# Designing a minibinder against a DUF4440 domain-containing protein

Target sequence: METDNDKLQVLEVTRQLTLLLMIYKNVVEMNKILDPSFTLTHITGYVQSKEEWFSDIESERMKYYSCTEIKASVKIDGDKAIFVGQNLLDAQIWGTRNNWRLQQTMHLEKRNGKWIILKSVATTF

Starting binder: SSEDARLFARRIIFLAQVLLNADHMSESEVRSIRNSLRRLVREARRRGDSVMDEVLDAAREENPEVAALLERLARREER

Computed backbone of the complex, before any changes:
Amino acid sequence: METDNDKLQVLEVTRQLTLLLMIYKNVVEMNKILDPSFTLTHITGYVQSKEEWFSDIESERMKYYSCTEIKASVKIDGDKAIFVGQNLLDAQIWGTRNNWRLQQTMHLEKRNGKWIILKSVATTF
Amino acid sequence: SSEDARLFARRIIFLAQVLLNADHMSESEVRSIRNSLRRLVREARRRGDSVMDEVLDAAREENPEVAALLERLARREER
């Protein structure tokens, strides 16, 4: 069924972001899978633009060292998807390093055969 | 600058939110985060009333419980 292939593609792109591109500070490749108006909502409720987030990554105000995936799920609805991932994230977030327990809810849309991430909302678990 | 104050506020508000959500953290981690937060609040007050006011205003907009925590910490650091 096409939905199973779509789930694998969504898992691939979200894992590429969290398990690879963020850790290696590859904002160029991140920009290719994130919507032009992508936002990251932090556990505080602060909505951060893509440009501000990339600036924090490049300056190492946010630095990601490793990510251990505990749980992941995907719901597909046509050309839209919701990814939910629960991770242990070893990161320095605005100057404080810890192993953070973060749930990331990502909204995606399929465009020209590719899944693009529209926004990510972080909560604790 | 105003941008620097906003970035400073982000650090303080984030640590306060972490403490509110600390159910799964060890006692030593909580103590370390709390101490870091106390140091940042002291620094905000030393930089001037406008810096701490901006921190509290941002916290009130984002989460009243965070703001209440920071207000208590700010009073303790006055001595």

All structures and binding outcomes here are computed predictions, not measurements.

## Round 1: Q17E+H24M+I33L

Do these mutations lower predicted binding relative to the reference, the best design so far?

Prediction: Yes, sharply, and the starting binder remains the reference.

Originally, binder Q17 in helix 1 rests on target I43 and T44, loop residue H24 on target R101, and helix 2's I33 on target W100. The variant has no reliable pose, and no single mutation can be blamed.

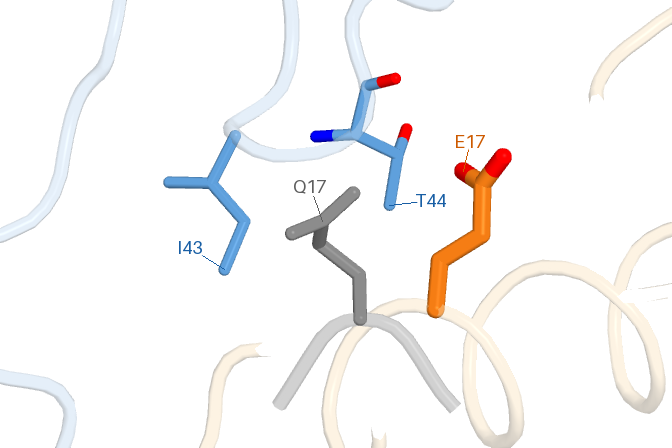
Q17E beside target I43 and T44, with the old side chain gray, the new orange and target residues blue. Here and below, any dashes link polar atoms that lie close in one sampled model; the text counts only contacts that most of the models share.

## Round 2: I13M+F14N+E62A

Does this combination improve predicted binding?

Prediction: No, it makes binding worse.

In helix 1, binder F14 lies against target I43, T44, I93, W94 and W100; N14 keeps only I43. Binder M13 loosens its hold on target T44, and A62 loses a faint contact. Replacing an aromatic ring with a small polar group on this largely hydrophobic patch is the likeliest cost.

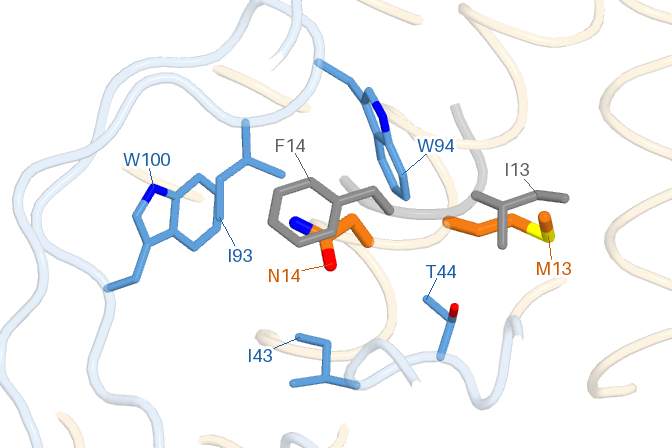
F14N and I13M with target I43, T44, I93, W94 and W100.

## Round 3: L7W+V18I+H24L

Does this variant retain, exceed or fall short of the reference's predicted binding?

Prediction: It falls far short.

Binder L7 grazes target R61, while V18 and H24 meet target W100 and R101. Extra bulk at 7 or 18 might crowd the interface, but the variant's placement is too uncertain to tell.

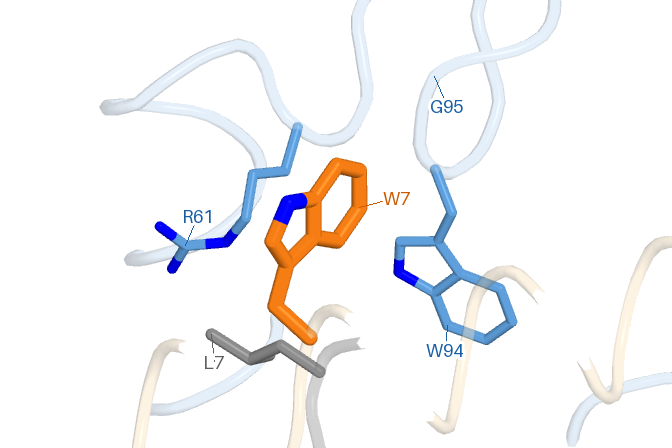
L7W near target R61, W94 and G95.

## Round 4: F14I+L15M+E62L

True or false: these mutations change predicted binding very little?

Prediction: False; binding deteriorates greatly.

No dependable pose emerges. Isoleucine is hydrophobic but may not span the patch that binder F14 covers. Binder L15, against target T96, and E62 also change, so the cause stays open.

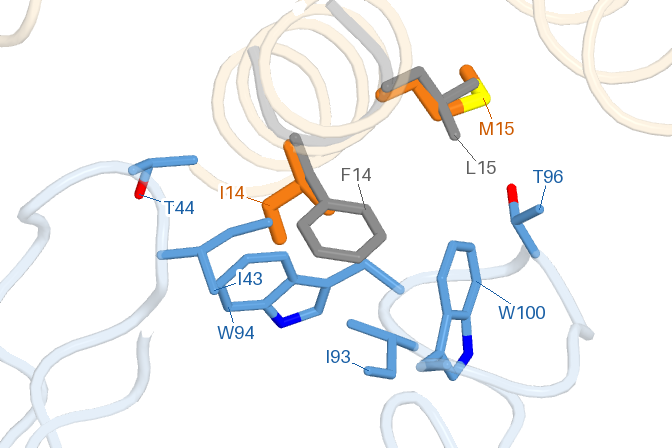
F14I and L15M, overlaid on the earlier pose, with target I43, T44, I93, W94, T96 and W100.

## Round 5: L7K+H24R

After these mutations, does predicted binding go down?

Prediction: Yes, steeply.

Both put positive charge on the binder near a target arginine, position 7 by R61 and 24 by R101. Repulsion is plausible, though no credible pose shows it.

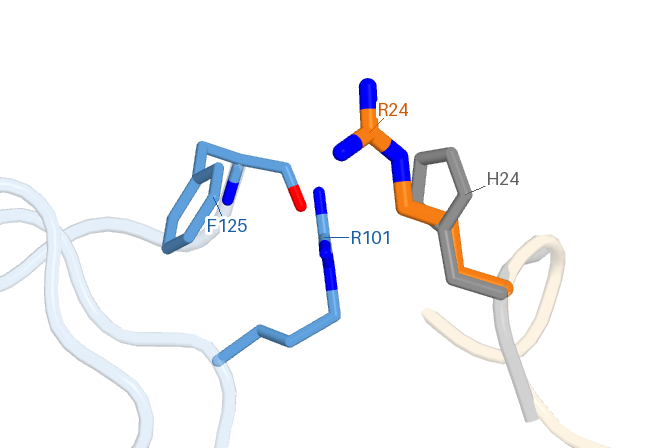
H24R, overlaid on the earlier pose, near target R101 and F125.

## Round 6: E62I

Does E62I improve predicted binding?

Prediction: No, it weakens it.

Binder E62, in helix 3, brushes target T44 and Y46; isoleucine brushes only T44. A salt bridge appears between binder R10 and target E52, so the contacts do not readily explain the decline.

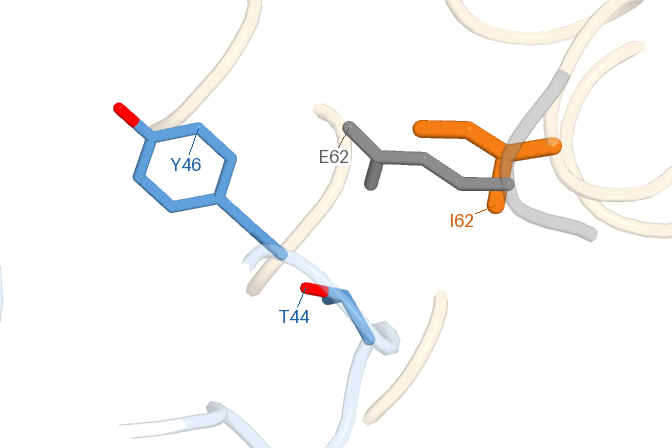
E62I near target T44 and Y46.

## Round 7: L15I+E29H

Does this variant match, exceed or trail the reference's predicted binding?

Prediction: It trails far behind.

Binder L15 sits on target T96, and helix 2's E29 skims target N98. The variant finds no convincing pose. Isoleucine's branching near the backbone or histidine's ring could each fit poorly.

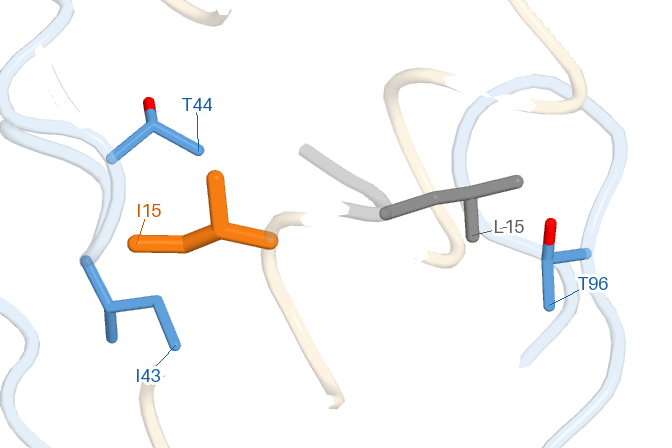
L15I with target I43, T44 and T96.

## Round 8: Q17K+M25Y+E62N

True or false: this combination leaves predicted binding nearly unchanged?

Prediction: False; binding improves, and this becomes the reference.

Binder M25, in a loop, hardly reaches target N98, whereas Y25 lies against target W100 and R101 and hydrogen-bonds to R101's backbone. Tyrosine suits both jobs, having a ring and a hydroxyl. Binder N62 hydrogen-bonds to target T44's backbone, while K17 keeps target I43 but loosens from T44.

Binder R10 also gains a hydrogen bond to target Y46 and a salt bridge to E52, and binder L15 reaches target W100. The three mutations share the credit.

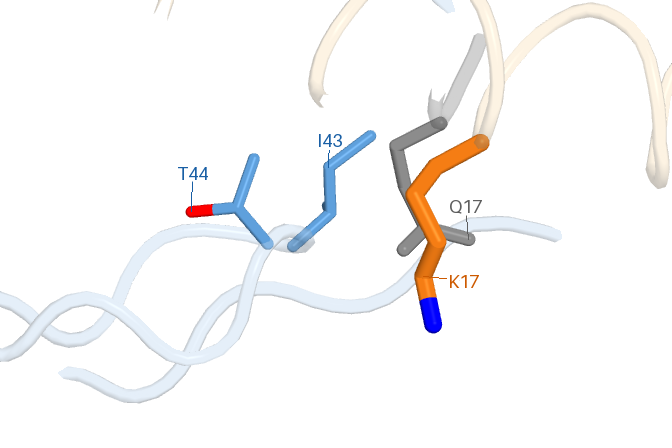
Q17K beside target I43 and T44.

## Round 9: E29T

Does predicted binding drop after E29T?

Prediction: Yes, markedly.

Binder E29 lightly touches target N98 and N99; threonine grazes only N98. So small a contact change hardly explains the loss, though threonine is shorter and less favorable in helices.

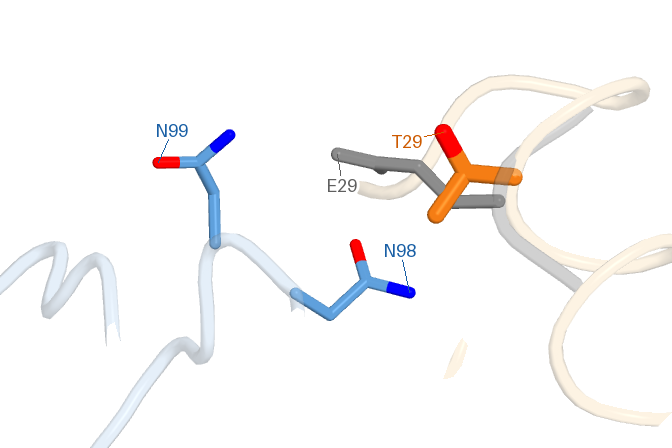
E29T near target N98 and N99.

## Round 10: E29Q

Does E29Q strengthen predicted binding?

Prediction: Yes, and the reference now includes it.

Binder Q29 turns glancing contacts into hydrogen bonds with target N98 and the backbone of N99. Glutamine keeps glutamate's reach, which threonine lacks, and adds a hydrogen-bond donor, probably what this strand needs.

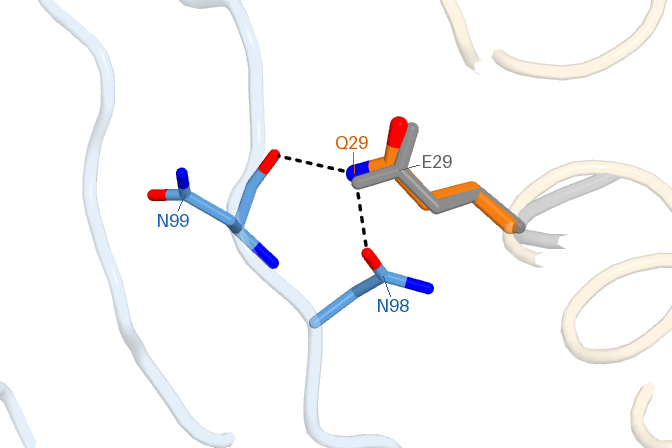
E29Q near target N98 and N99.

## Round 11: V30I

Does V30I retain, exceed or fall short of the reference's predicted binding?

Prediction: It roughly retains it; the reference stands.

Although next to binder Q29, neither valine nor isoleucine makes lasting contact with the target.

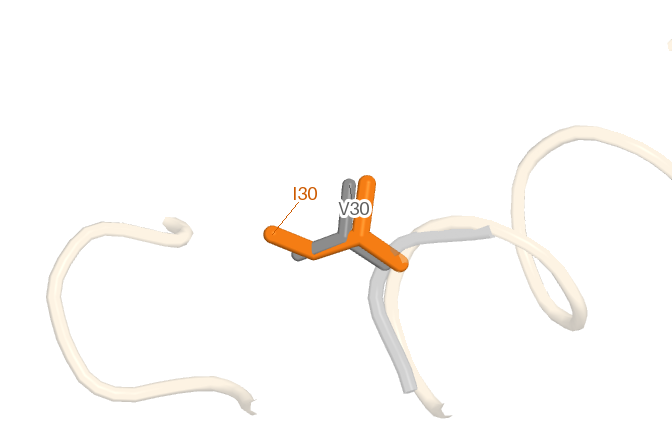
V30I, with no target residue close enough to draw.

## Round 12: R10A+I13K

True or false: this pair changes predicted binding very little?

Prediction: False; binding deteriorates.

Binder A10 gives up arginine's salt bridge to target E52, its hydrogen bond to Y46 and its packing against Y46 and W94. Binder K13 stays on target T44 and hydrogen-bonds to its backbone, while binder N62 loses that bond. Losing the arginine probably outweighs the new bonds here and elsewhere.

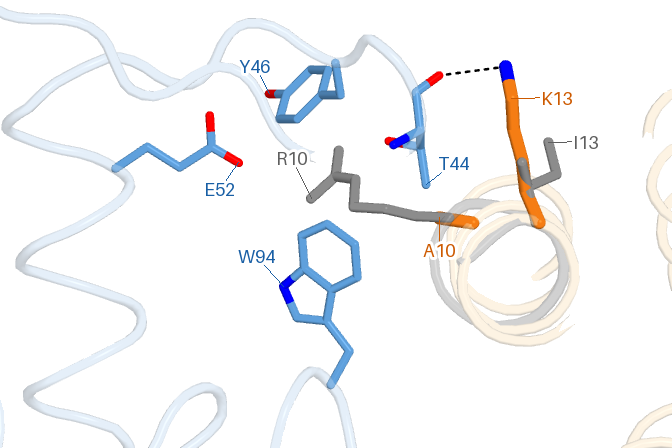
R10A and I13K with target T44, Y46, E52 and W94.

## Round 13: R6A+R45V

After these mutations, does predicted binding go down?

Prediction: No, it goes up, making this the reference.

Neither binder position, in helices 1 and 2, touches the target steadily before or after. Binder N63 takes over N62's hydrogen bond to target T44's backbone, and binder R10 loses its bond to target Y46. The contacts leave the gain unexplained; an effect of reduced positive charge is one possibility.

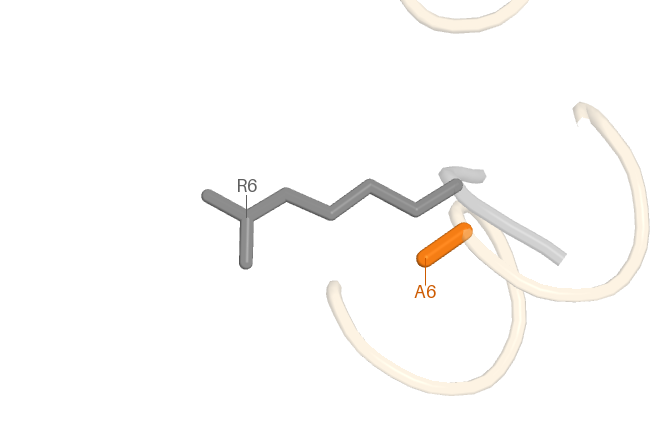
R6A, with no target residue close enough to draw.

## Round 14: L7R+V18A+R76E

Does this combination improve predicted binding?

Prediction: No, it makes binding much worse.

Binder L7 now rests on target W94, but R7 lies against target R61 instead, bringing like charges together. Binder A18 still meets target W100, though binder L15 no longer does. Position 76 makes no steady contact. Repulsion and thinner packing may both contribute.

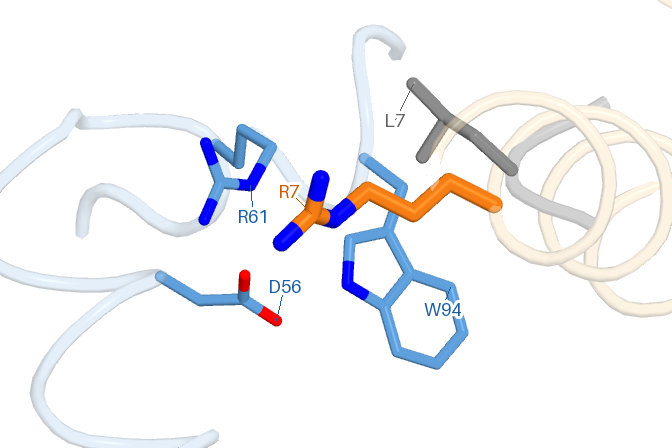
L7R near target D56, R61 and W94.

## Round 15: R11L+I33A+S36G

Does this variant keep, surpass or fall below the reference's predicted binding?

Prediction: It falls far below.

Binder R11 lies along target W94 and hydrogen-bonds to its backbone, a bond leucine's side chain cannot make. Alanine shortens binder I33, which covers target N98 and W100, and glycine at 36, near target T96, may loosen helix 2. Without a trustworthy pose, these remain guesses.

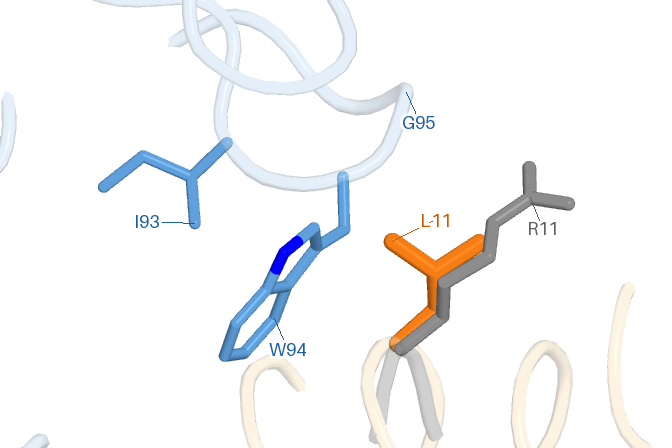
R11L, overlaid on the earlier pose, with target I93, W94 and G95.

## Round 16: R76E

True or false: R76E alone barely changes predicted binding?

Prediction: True, and the reference stays.

This binder position in helix 4 has no stable target contact with either charge. That points to L7R, V18A or both as round 14's problem.

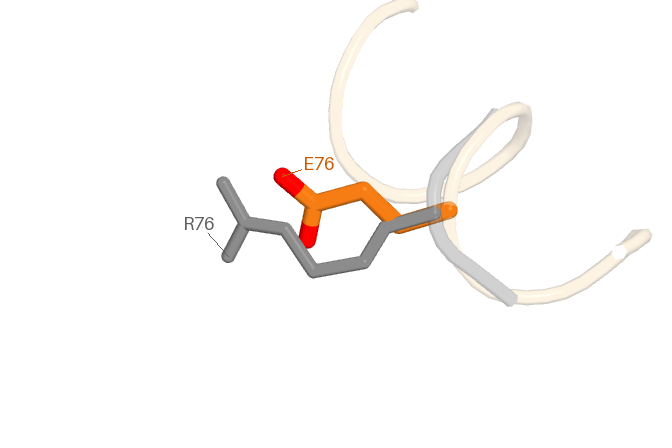
R76E, with no target residue close enough to draw.

## Round 17: H24G

Does predicted binding decrease after H24G?

Prediction: No, it stays about level, and H24 is kept.

Binder H24 leans on target R101, which glycine scarcely touches, and binder K17 loses contact with target T44. The histidine seems dispensable here, perhaps because binder Y25 also holds R101.

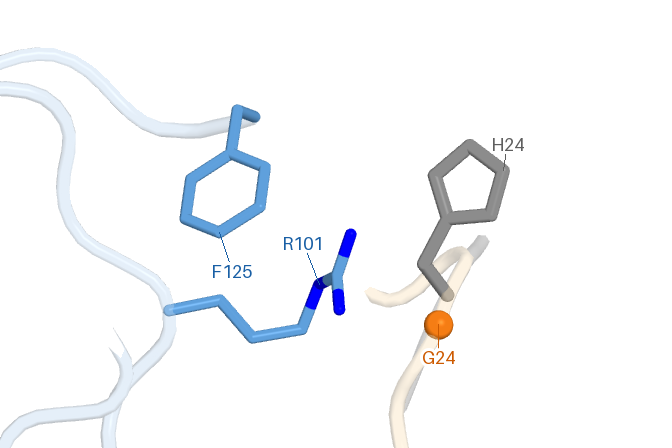
H24G near target R101 and F125.

## Round 18: V51S

Does V51S improve predicted binding?

Prediction: No, it is roughly neutral and is not adopted.

Neither residue at this binder position in helix 3 engages the target consistently.

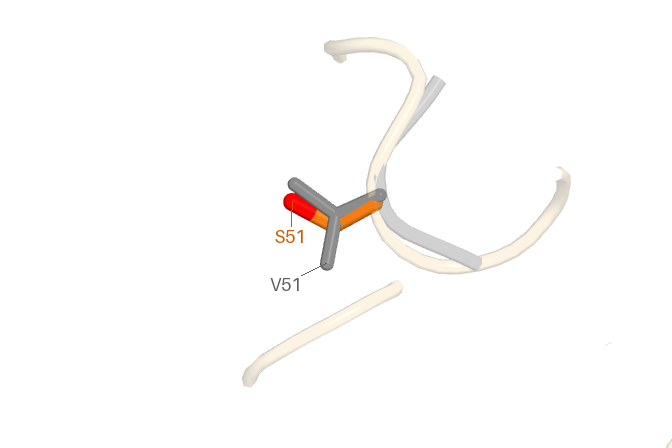
V51S, with no target residue close enough to draw.

## The resulting design

The best design is round 13's, carrying R6A+Q17K+M25Y+E29Q+R45V+E62N. It is predicted to bind far better than the start, with a confidently modelled interface.

Final binder: SSEDAALFARRIIFLAKVLLNADHYSESQVRSIRNSLRRLVREAVRRGDSVMDEVLDAARENNPEVAALLERLARREER

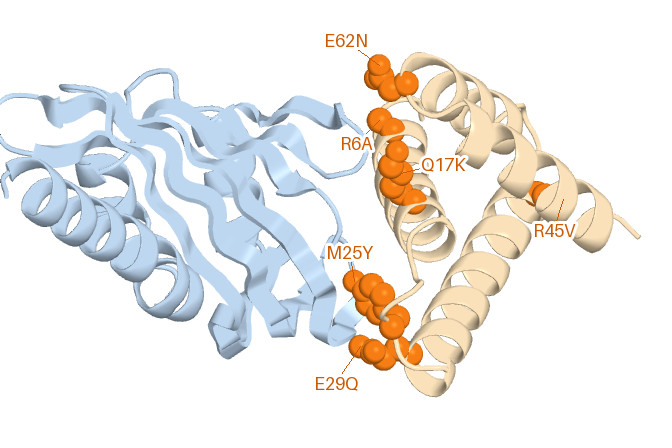
The final complex, target pale blue and binder pale orange, with side chains that differ from the start as orange spheres.

## What this target wants

The predictions favor hydrophobic cover for target I43, I93, W94 and W100: an aromatic binder F14, flanked by aliphatic L7, L15, V18 and I33. Binder I13 and K17 cover target T44. Long arginines suit binder positions 10 and 11, both lying on target W94, with R10 pairing with target E52.

Along target N98 to R101, they favor hydrogen-bonding partners: tyrosine at binder 25 and glutamine at 29, the only improving mutation tested alone. Binder N63 supplies another for target T44's backbone.

They disfavor threonine at binder 29 and isoleucine at 62. Combined mutations also suggest avoiding smaller residues at 14, loss of either interface arginine, and positive charge facing target R61 or R101.